The target is a transcriptional regulator of the PadR-like family from Bacillota, possibly a single domain of the full protein.

Target sequence: MNELILKKYIPMTETTYYTLLALNEPRHGYAIMQFISELTQKRIQMGTGTLYTMLGRLVEDRLIKIVSQDSVKKVYHITEEGNELIKMEIDRLTHQLENGEQIYGK

The starting design is a helical minibinder of 74 residues: DELSEPELFDEFFDVVFDFMDDVKEYGVDSPETRRSRRRLERIAEKLKARYERTGNPMHKEAADFIEEVLRKHQ

The two are predicted to dock like this:
Amino acid sequence: MNELILKKYIPMTETTYYTLLALNEPRHGYAIMQFISELTQKRIQMGTGTLYTMLGRLVEDRLIKIVSQDSVKKVYHITEEGNELIKMEIDRLTHQLENGEQIYGK
Amino acid sequence: DELSEPELFDEFFDVVFDFMDDVKEYGVDSPETRRSRRRLERIAEKLKARYERTGNPMHKEAADFIEEVLRKHQ
């Protein structure tokens, strides 16, 4: 894993996190927005411009790839490097949750 | 004739990406870029018209984003 990518993305913003989760399956732009909204029960509703900019950055950093781009809709899918990164963030969040529960609840 | 919400936003993404790819590959002043610019202008009109009927702020946000893209790449 590239150290610059780790520093750039860990800890991960919520919008990046849910975008990568949405792209565990190949998805087109509107489907990504819809998936995130439904998964988070509308707590996160990404704007179209915000998603466009993020998809561009994630492709540039090779965390997602375009798997169909002829005259058909652009479809995105997480890469192996992106999968590695999301799993690292999930692990980080799991430990954070465990630490918080140890001190504040059961 | 009239696009559904999913179709409208799917077209938004397709056309924005196509236009930006054309700018990057062919520059702002090429037959390819002029064609995708016209597509981008058409979807912006659709979004504005949809906003006027629905009041849905996502239509306005998307149209405003397109206007900024067009302004930056004249």

The site on the target is largely helical, taking in Gly29, Tyr30, Met33, Thr48, Gly49, Leu51, Tyr52, Thr53, Leu55 and Gly56. Strands contribute Ile66 and Tyr76, and loops add His28, Val72, Lys73 and Lys74.

Each variant is built on the best design so far, the incumbent, and compared with it. Every structure and binding outcome here is computed, and none is measured.

## Variant 1: F13T and F65W

Q: Up, down or flat: how do F13T and F65W together affect predicted binding?

A: Far down, so the starting design remains the incumbent. Binder Phe13, on helix 1, lies against target Gly29, Met33, Thr48, Leu51 and Tyr52, while binder Phe65, on helix 3, covers target Gly49 and Tyr52. The variant has no reliable bound structure. A small polar threonine may leave a hollow, or tryptophan may crowd its neighbours, but the effects cannot be separated.

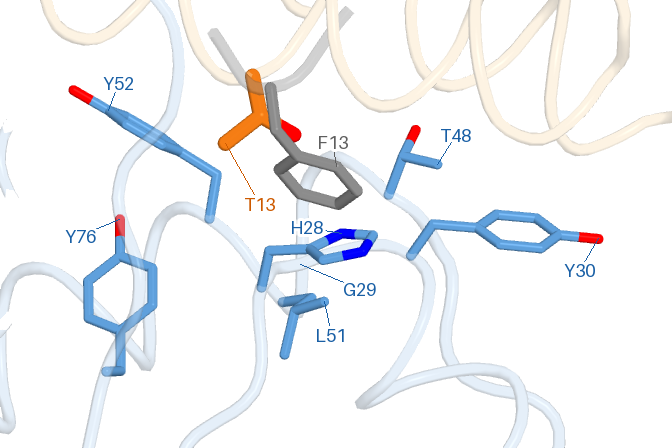
F13T near target Tyr30, Thr48 and Tyr52, with the old side chain gray, the new one orange and target residues blue. The close-ups each come from a single predicted structure, whose polar contacts are dashed; the text follows the consensus of the predictions, so the two can differ.

## Variant 2: F9L

Q: What does F9L do to predicted affinity for the target?

A: Raises it, and Leu9 is carried forward. On helix 1, binder Phe9 touches target Tyr30 and Thr48, whereas leucine keeps only Tyr30. Elsewhere, binder Phe13, Asp14 and Met58 gain packing against target Leu55, Lys74 and Thr48, respectively. The smaller hydrophobic side chain may let the binder settle closer.

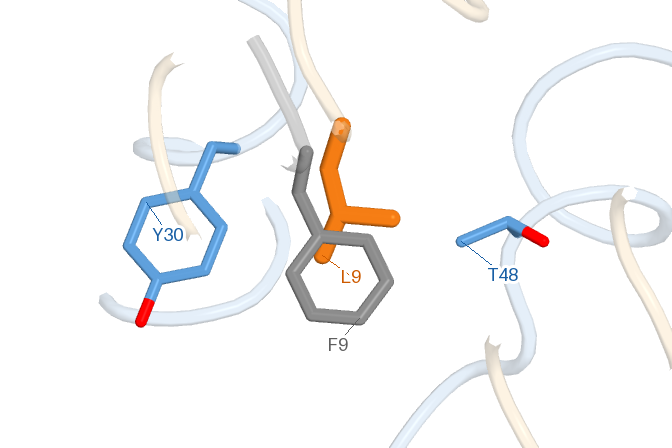
F9L beside target Tyr30 and Thr48.

## Variant 3: D14W

Q: Can you tell me whether D14W improves or worsens modelled binding?

A: Worsens it greatly, so Asp14 stays. This residue of binder helix 1 rests against target Lys73 and Lys74 and hydrogen-bonds to the latter's backbone. With tryptophan, the binder cannot be placed with confidence. A small acid probably suits this positively charged loop better than a bulky ring.

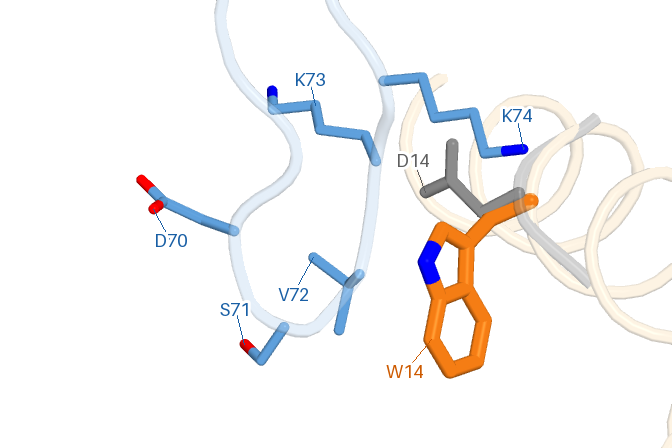
D14W beside target Val72, Lys73 and Lys74.

## Variant 4: F17I and E61S

Q: Does predicted binding go up, down or stay flat with F17I and E61S?

A: Sharply down, and neither swap is kept. Binder Phe17, on helix 1, spans target Tyr52, Leu55, Gly56, Lys74 and Tyr76. Binder Glu61, on helix 3, touches target Gly47 and hydrogen-bonds to the Thr48 side chain and the backbone of Thr48 and Gly49. No dependable complex emerges, and either swap could be responsible.

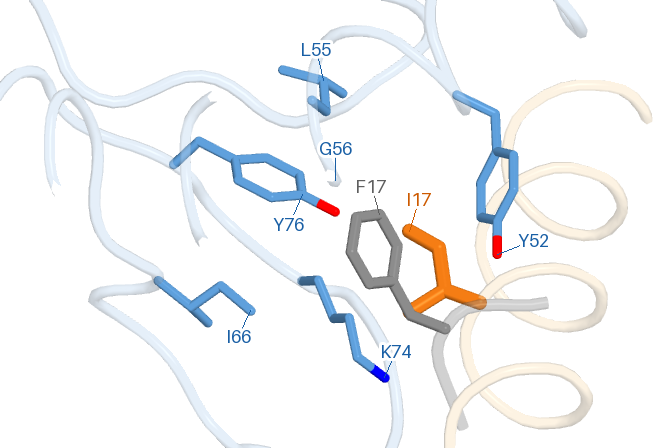
F17I among target Tyr52, Leu55, Lys74 and Tyr76.

## Variant 5: E5V

Q: What is E5V expected to do to affinity?

A: Reduce it severely, so Glu5 stays. Early in helix 1, binder Glu5 only grazes target Tyr30, yet valine leaves the binding arrangement uncertain. That faint contact does not explain so large a loss.

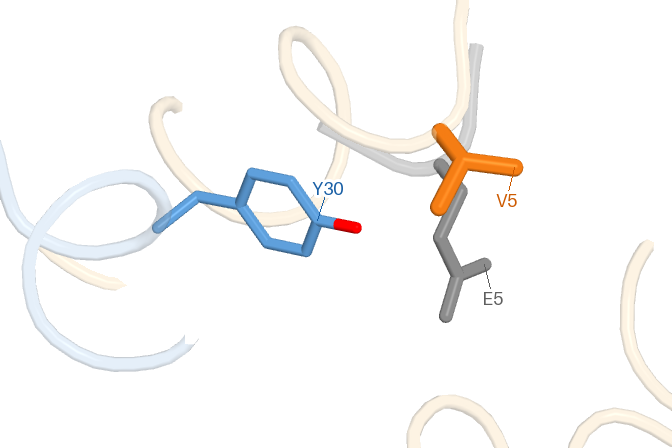
E5V near target Tyr30.

## Variant 6: F13M

Q: Does F13M improve or worsen computed binding?

A: Worsens it by a wide margin, and the incumbent stands. Methionine still meets target Gly29, Leu51 and Tyr52, but gives up the ring's contacts with Met33, Thr48 and Leu55. Target Thr48 also loses packing from binder Met58 and hydrogen bonds from binder Glu61. Hydrophobicity alone seems insufficient without the broad, flat ring.

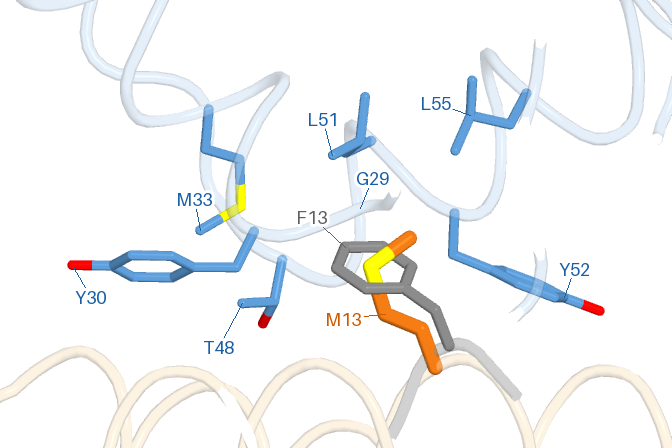
F13M among target Met33, Thr48, Leu51 and Tyr52.

## Variant 7: F13W

Q: Up, down or flat: where does F13W take predicted binding?

A: Far down, so binder Phe13 stays. Its seat between target Met33, Leu51 and Tyr52 gives way to a complex too uncertain to interpret. Tryptophan is aromatic but larger, and alongside the methionine result this suggests a pocket sensitive to both size and shape.

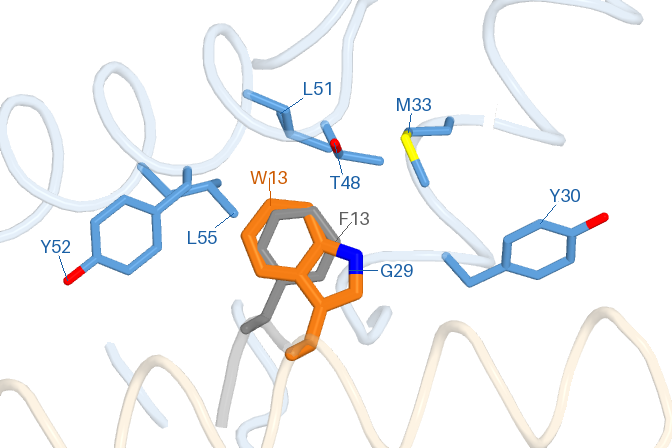
F13W among target Met33, Leu51, Tyr52 and Leu55.

## Variant 8: F17I

Q: What does F17I alone do to modelled affinity?

A: Reduces it heavily, and the swap is dropped. The binder gives up the ring that reaches target Tyr52, Leu55 and Tyr76, and no trustworthy placement is found even with binder Glu61 intact. Short, branched isoleucine may lose that reach while offering nothing in exchange.

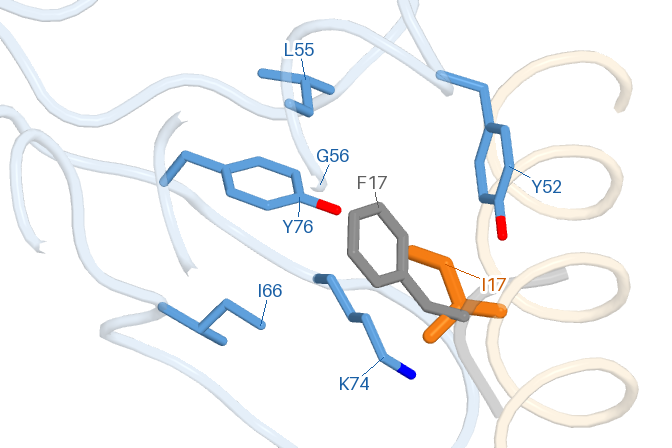
F17I near target Tyr52, Leu55, Ile66 and Tyr76.

## Variant 9: E61D

Q: Can you tell me whether E61D improves or worsens predicted binding?

A: Worsens it, so binder Glu61 stays. Aspartate merely brushes target Gly47 and Thr48, losing glutamate's hydrogen bonds to Thr48 and Gly49. The backbone of binder Ala62 gains a hydrogen bond to target Thr48, while binder Met58 stops packing there. Since the charge is unchanged, shorter reach is the likely cause.

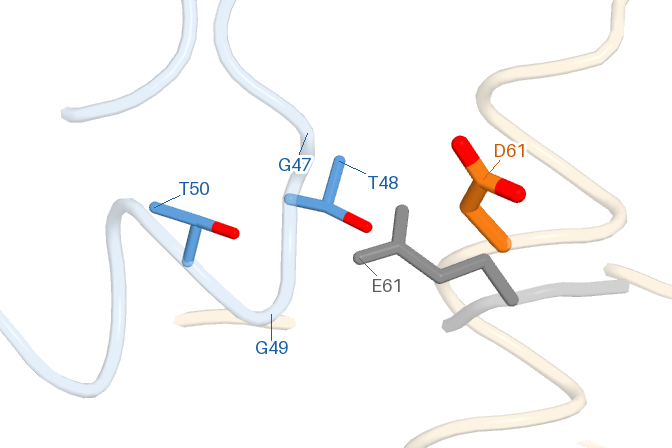
E61D beside target Gly47, Thr48 and Gly49.

## Variant 10: L9Y and M58R

Q: Is computed binding up, down or flat with L9Y and M58R?

A: Down, and both are discarded. Binder Tyr9 keeps target Tyr30 and adds Thr48, while binder Arg58, on helix 3, keeps target Met33 but loses Thr48. Binder Glu5 gains a hydrogen bond to target Tyr30.

However, binder Asp10 loses its hydrogen bond to the target's Gly29 backbone, and binder Phe13 and Asp14 lose the packing they gained with F9L. A ring at position 9 may hold the helix away, though arginine could also contribute.

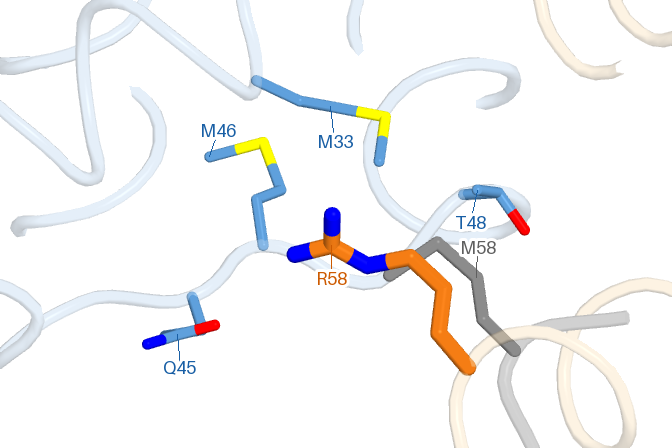
M58R near target Met33, Met46 and Thr48.

## Variant 11: F17D

Q: What does F17D do to predicted affinity?

A: Leaves it about the same, so the incumbent keeps Phe17. Aspartate loses target Leu55, Gly56 and Tyr76 but still touches Tyr52 and Lys74, adding a hydrogen bond to the tyrosine and a salt bridge to the lysine. Binder Asp10 loses packing on target His28 and hydrogen bonds to the Gly29 and Tyr30 backbone. The new polar interactions, which isoleucine cannot make, plausibly offset these losses.

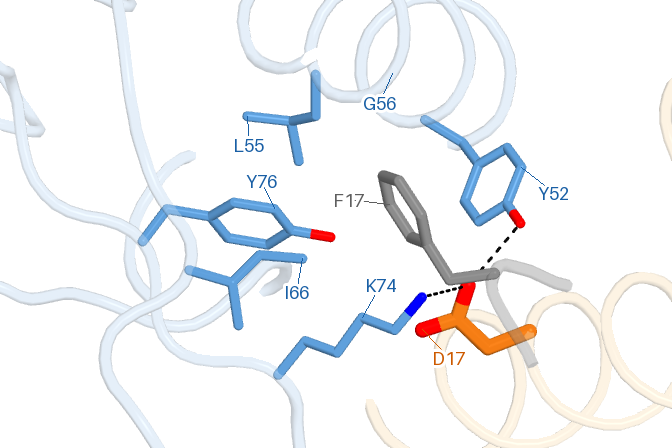
F17D near target Tyr52, Leu55 and Lys74.

## Variant 12: I43V

Q: Does I43V improve or worsen modelled binding?

A: Improves it, and Val43 joins the incumbent. Neither side chain at this position on binder helix 2 makes lasting contact with the target, so the interface offers no explanation. Removing a methyl group might adjust the binder's internal packing.

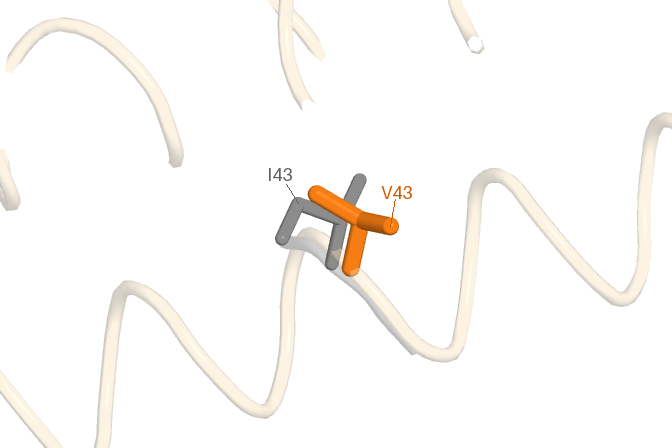
I43V, with no target residue close enough to be drawn.

## Variant 13: D14W

Q: With binder Val43 in place, does D14W send predicted binding up, down or leave it flat?

A: Far down again, and binder Asp14 is retained. Its packing on target Lys73 and Lys74 and its backbone hydrogen bond are replaced by no convincing bound arrangement. The repeat supports the idea that tryptophan fits this loop poorly.

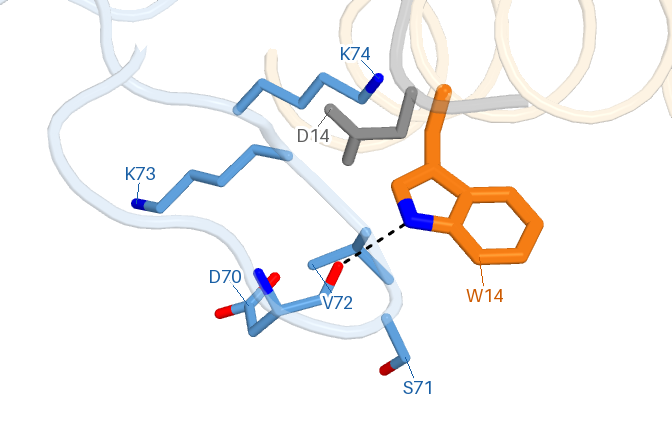
D14W alongside target Asp70 through Lys74.

## Variant 14: D10P

Q: What does D10P do to computed affinity?

A: Reduces it greatly, so Asp10 stays. From binder helix 1, aspartate hydrogen-bonds to target His28 and the Gly29 and Tyr30 backbone, and forms a salt bridge with Lys73. Proline only leans on target Tyr30.

Binder Asp14 gains target Val72 but loses its hydrogen bond to Lys74, which now pairs with binder Asp21. Binder Pro6 and Phe13 lose target Tyr30 and Leu55, respectively. Proline cannot replace the polar network and may also distort the helix.

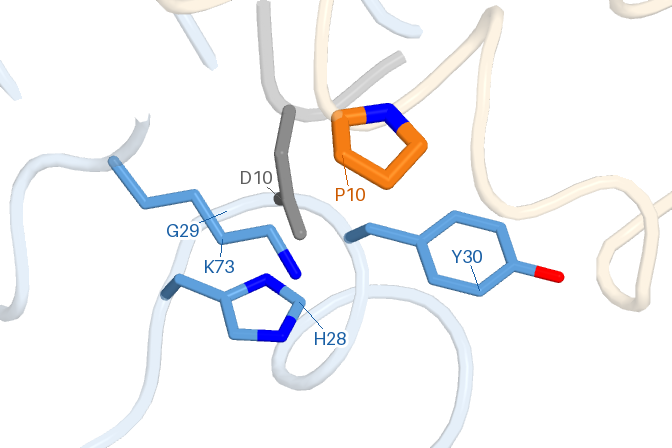
D10P beside target His28, Gly29, Tyr30 and Lys73.

## Variant 15: V16M

Q: Can you tell me whether V16M improves or worsens predicted binding?

A: Improves it, and Met16 is carried forward. Both side chains reach from binder helix 1 to target Tyr52. With the partner unchanged, the benefit may come from flexible methionine fitting the ring more closely, or from its greater tendency to form a helix.

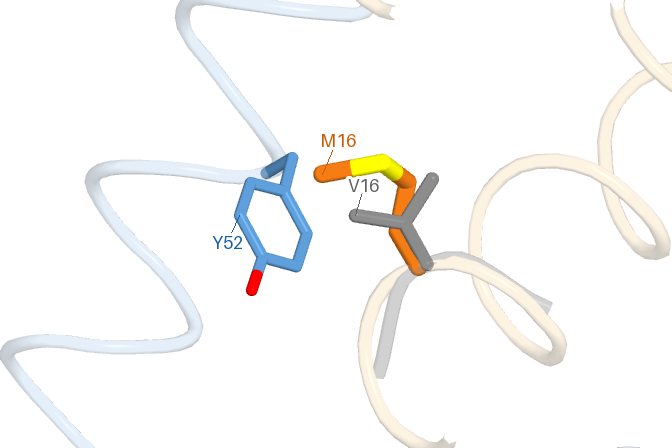
V16M beside target Tyr52.

## Variant 16: M20R

Q: Up, down or flat: how does M20R affect modelled binding?

A: Essentially flat, so Met20 stays. On binder helix 1, methionine skims target Tyr52, whereas arginine hydrogen-bonds to the target's Gly56 backbone. Binder Glu61 meanwhile loses its packing on target Gly47, and the gain and loss may cancel.

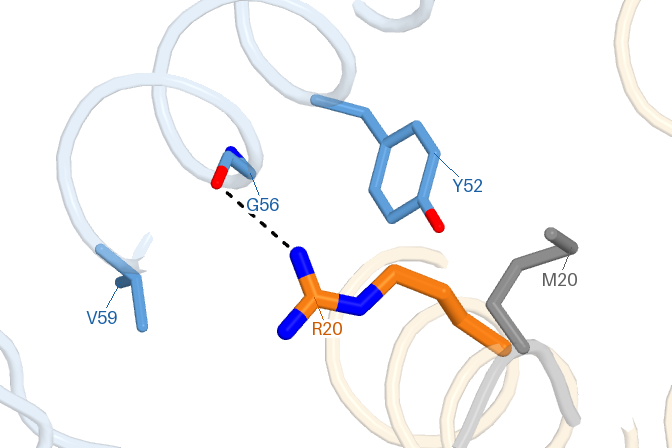
M20R near target Tyr52, Gly56 and Val59.

## Variant 17: H59Y and A62S

Q: What do H59Y and A62S together do to predicted affinity?

A: Raise it, and both helix 3 swaps are kept. Binder position 59 has no persistent target contact before or after. Binder Ala62 rests on target Thr48, and serine's hydroxyl turns that contact into a hydrogen bond.

Binder Glu5 now packs against and hydrogen-bonds to target Tyr30, and binder Leu9 reaches target Thr48. Binder Phe12 loses target Tyr52, and binder Met58 loses target Met33 and Thr48. Serine offers the more visible explanation, but neither swap is tested alone.

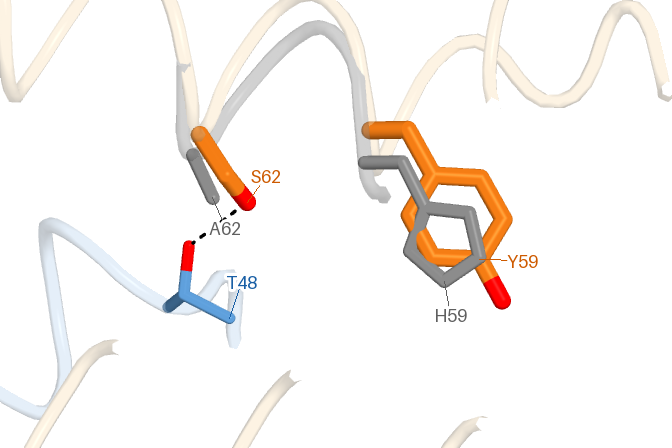
A62S and H59Y, shown with target Thr48.

## Variant 18: V69T

Q: Does V69T improve or worsen computed binding?

A: Neither; it looks neutral, and Val69 stays. This position on binder helix 3 has no sustained target contact with either residue, which may be why a polar side chain of similar shape is tolerated.

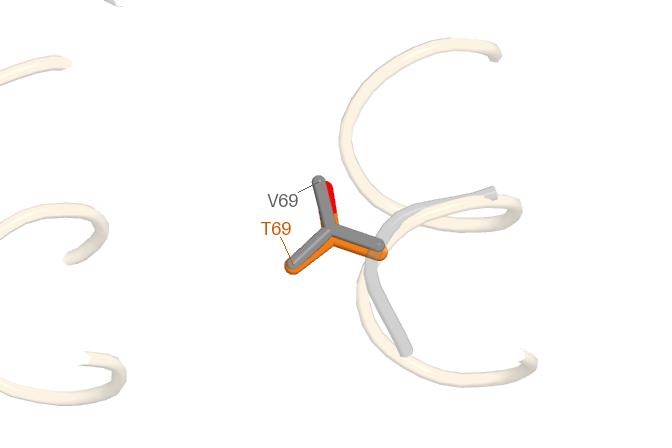
V69T, with no target residue near enough to be shown.

## The resulting design

The best design is variant 17, which carries F9L, V16M, I43V, H59Y and A62S. It is predicted to bind far better than the start, with a confidently modelled interface.

Final sequence: DELSEPELLDEFFDVMFDFMDDVKEYGVDSPETRRSRRRLERVAEKLKARYERTGNPMYKESADFIEEVLRKHQ

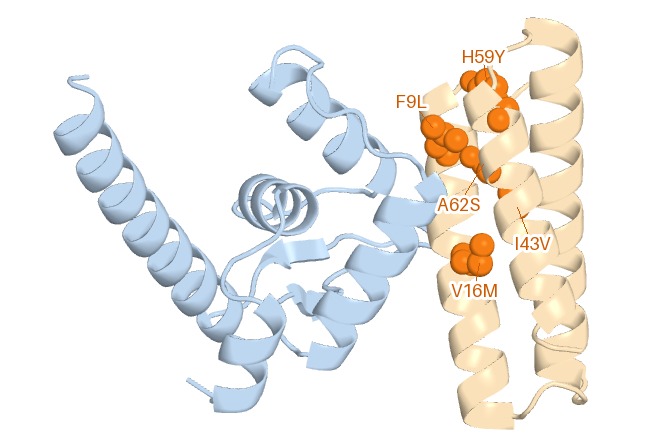
The whole final complex, with the target pale blue, the binder pale orange and side chains that differ from the start as orange spheres.

## What this target wants

The predictions favor an interface carried mainly by binder helix 1. At its centre is Phe13, filling the patch around target Met33, Leu51 and Tyr52. Beside it, they prefer binder Leu9 against target Tyr30 and binder Met16 against target Tyr52. Binder position 17 accepts either phenylalanine for broad packing or aspartate for polar bonds. Small acids at binder positions 10 and 14 suit the target's exposed backbone and its Lys73 and Lys74, with binder Asp18 adding a salt bridge to the latter.

On helix 3, the favored design has binder Ser62 hydrogen-bonded to target Thr48 and binder Phe65 over target Gly49 and Tyr52. Glutamate is preferred to aspartate at binder position 61, although it is not among the final contacts. Away from the interface, binder Val43 is favored over isoleucine.

The binder swaps that the predictions most strongly discourage are valine at 5, proline at 10, methionine or tryptophan at 13, tryptophan at 14 and isoleucine at 17.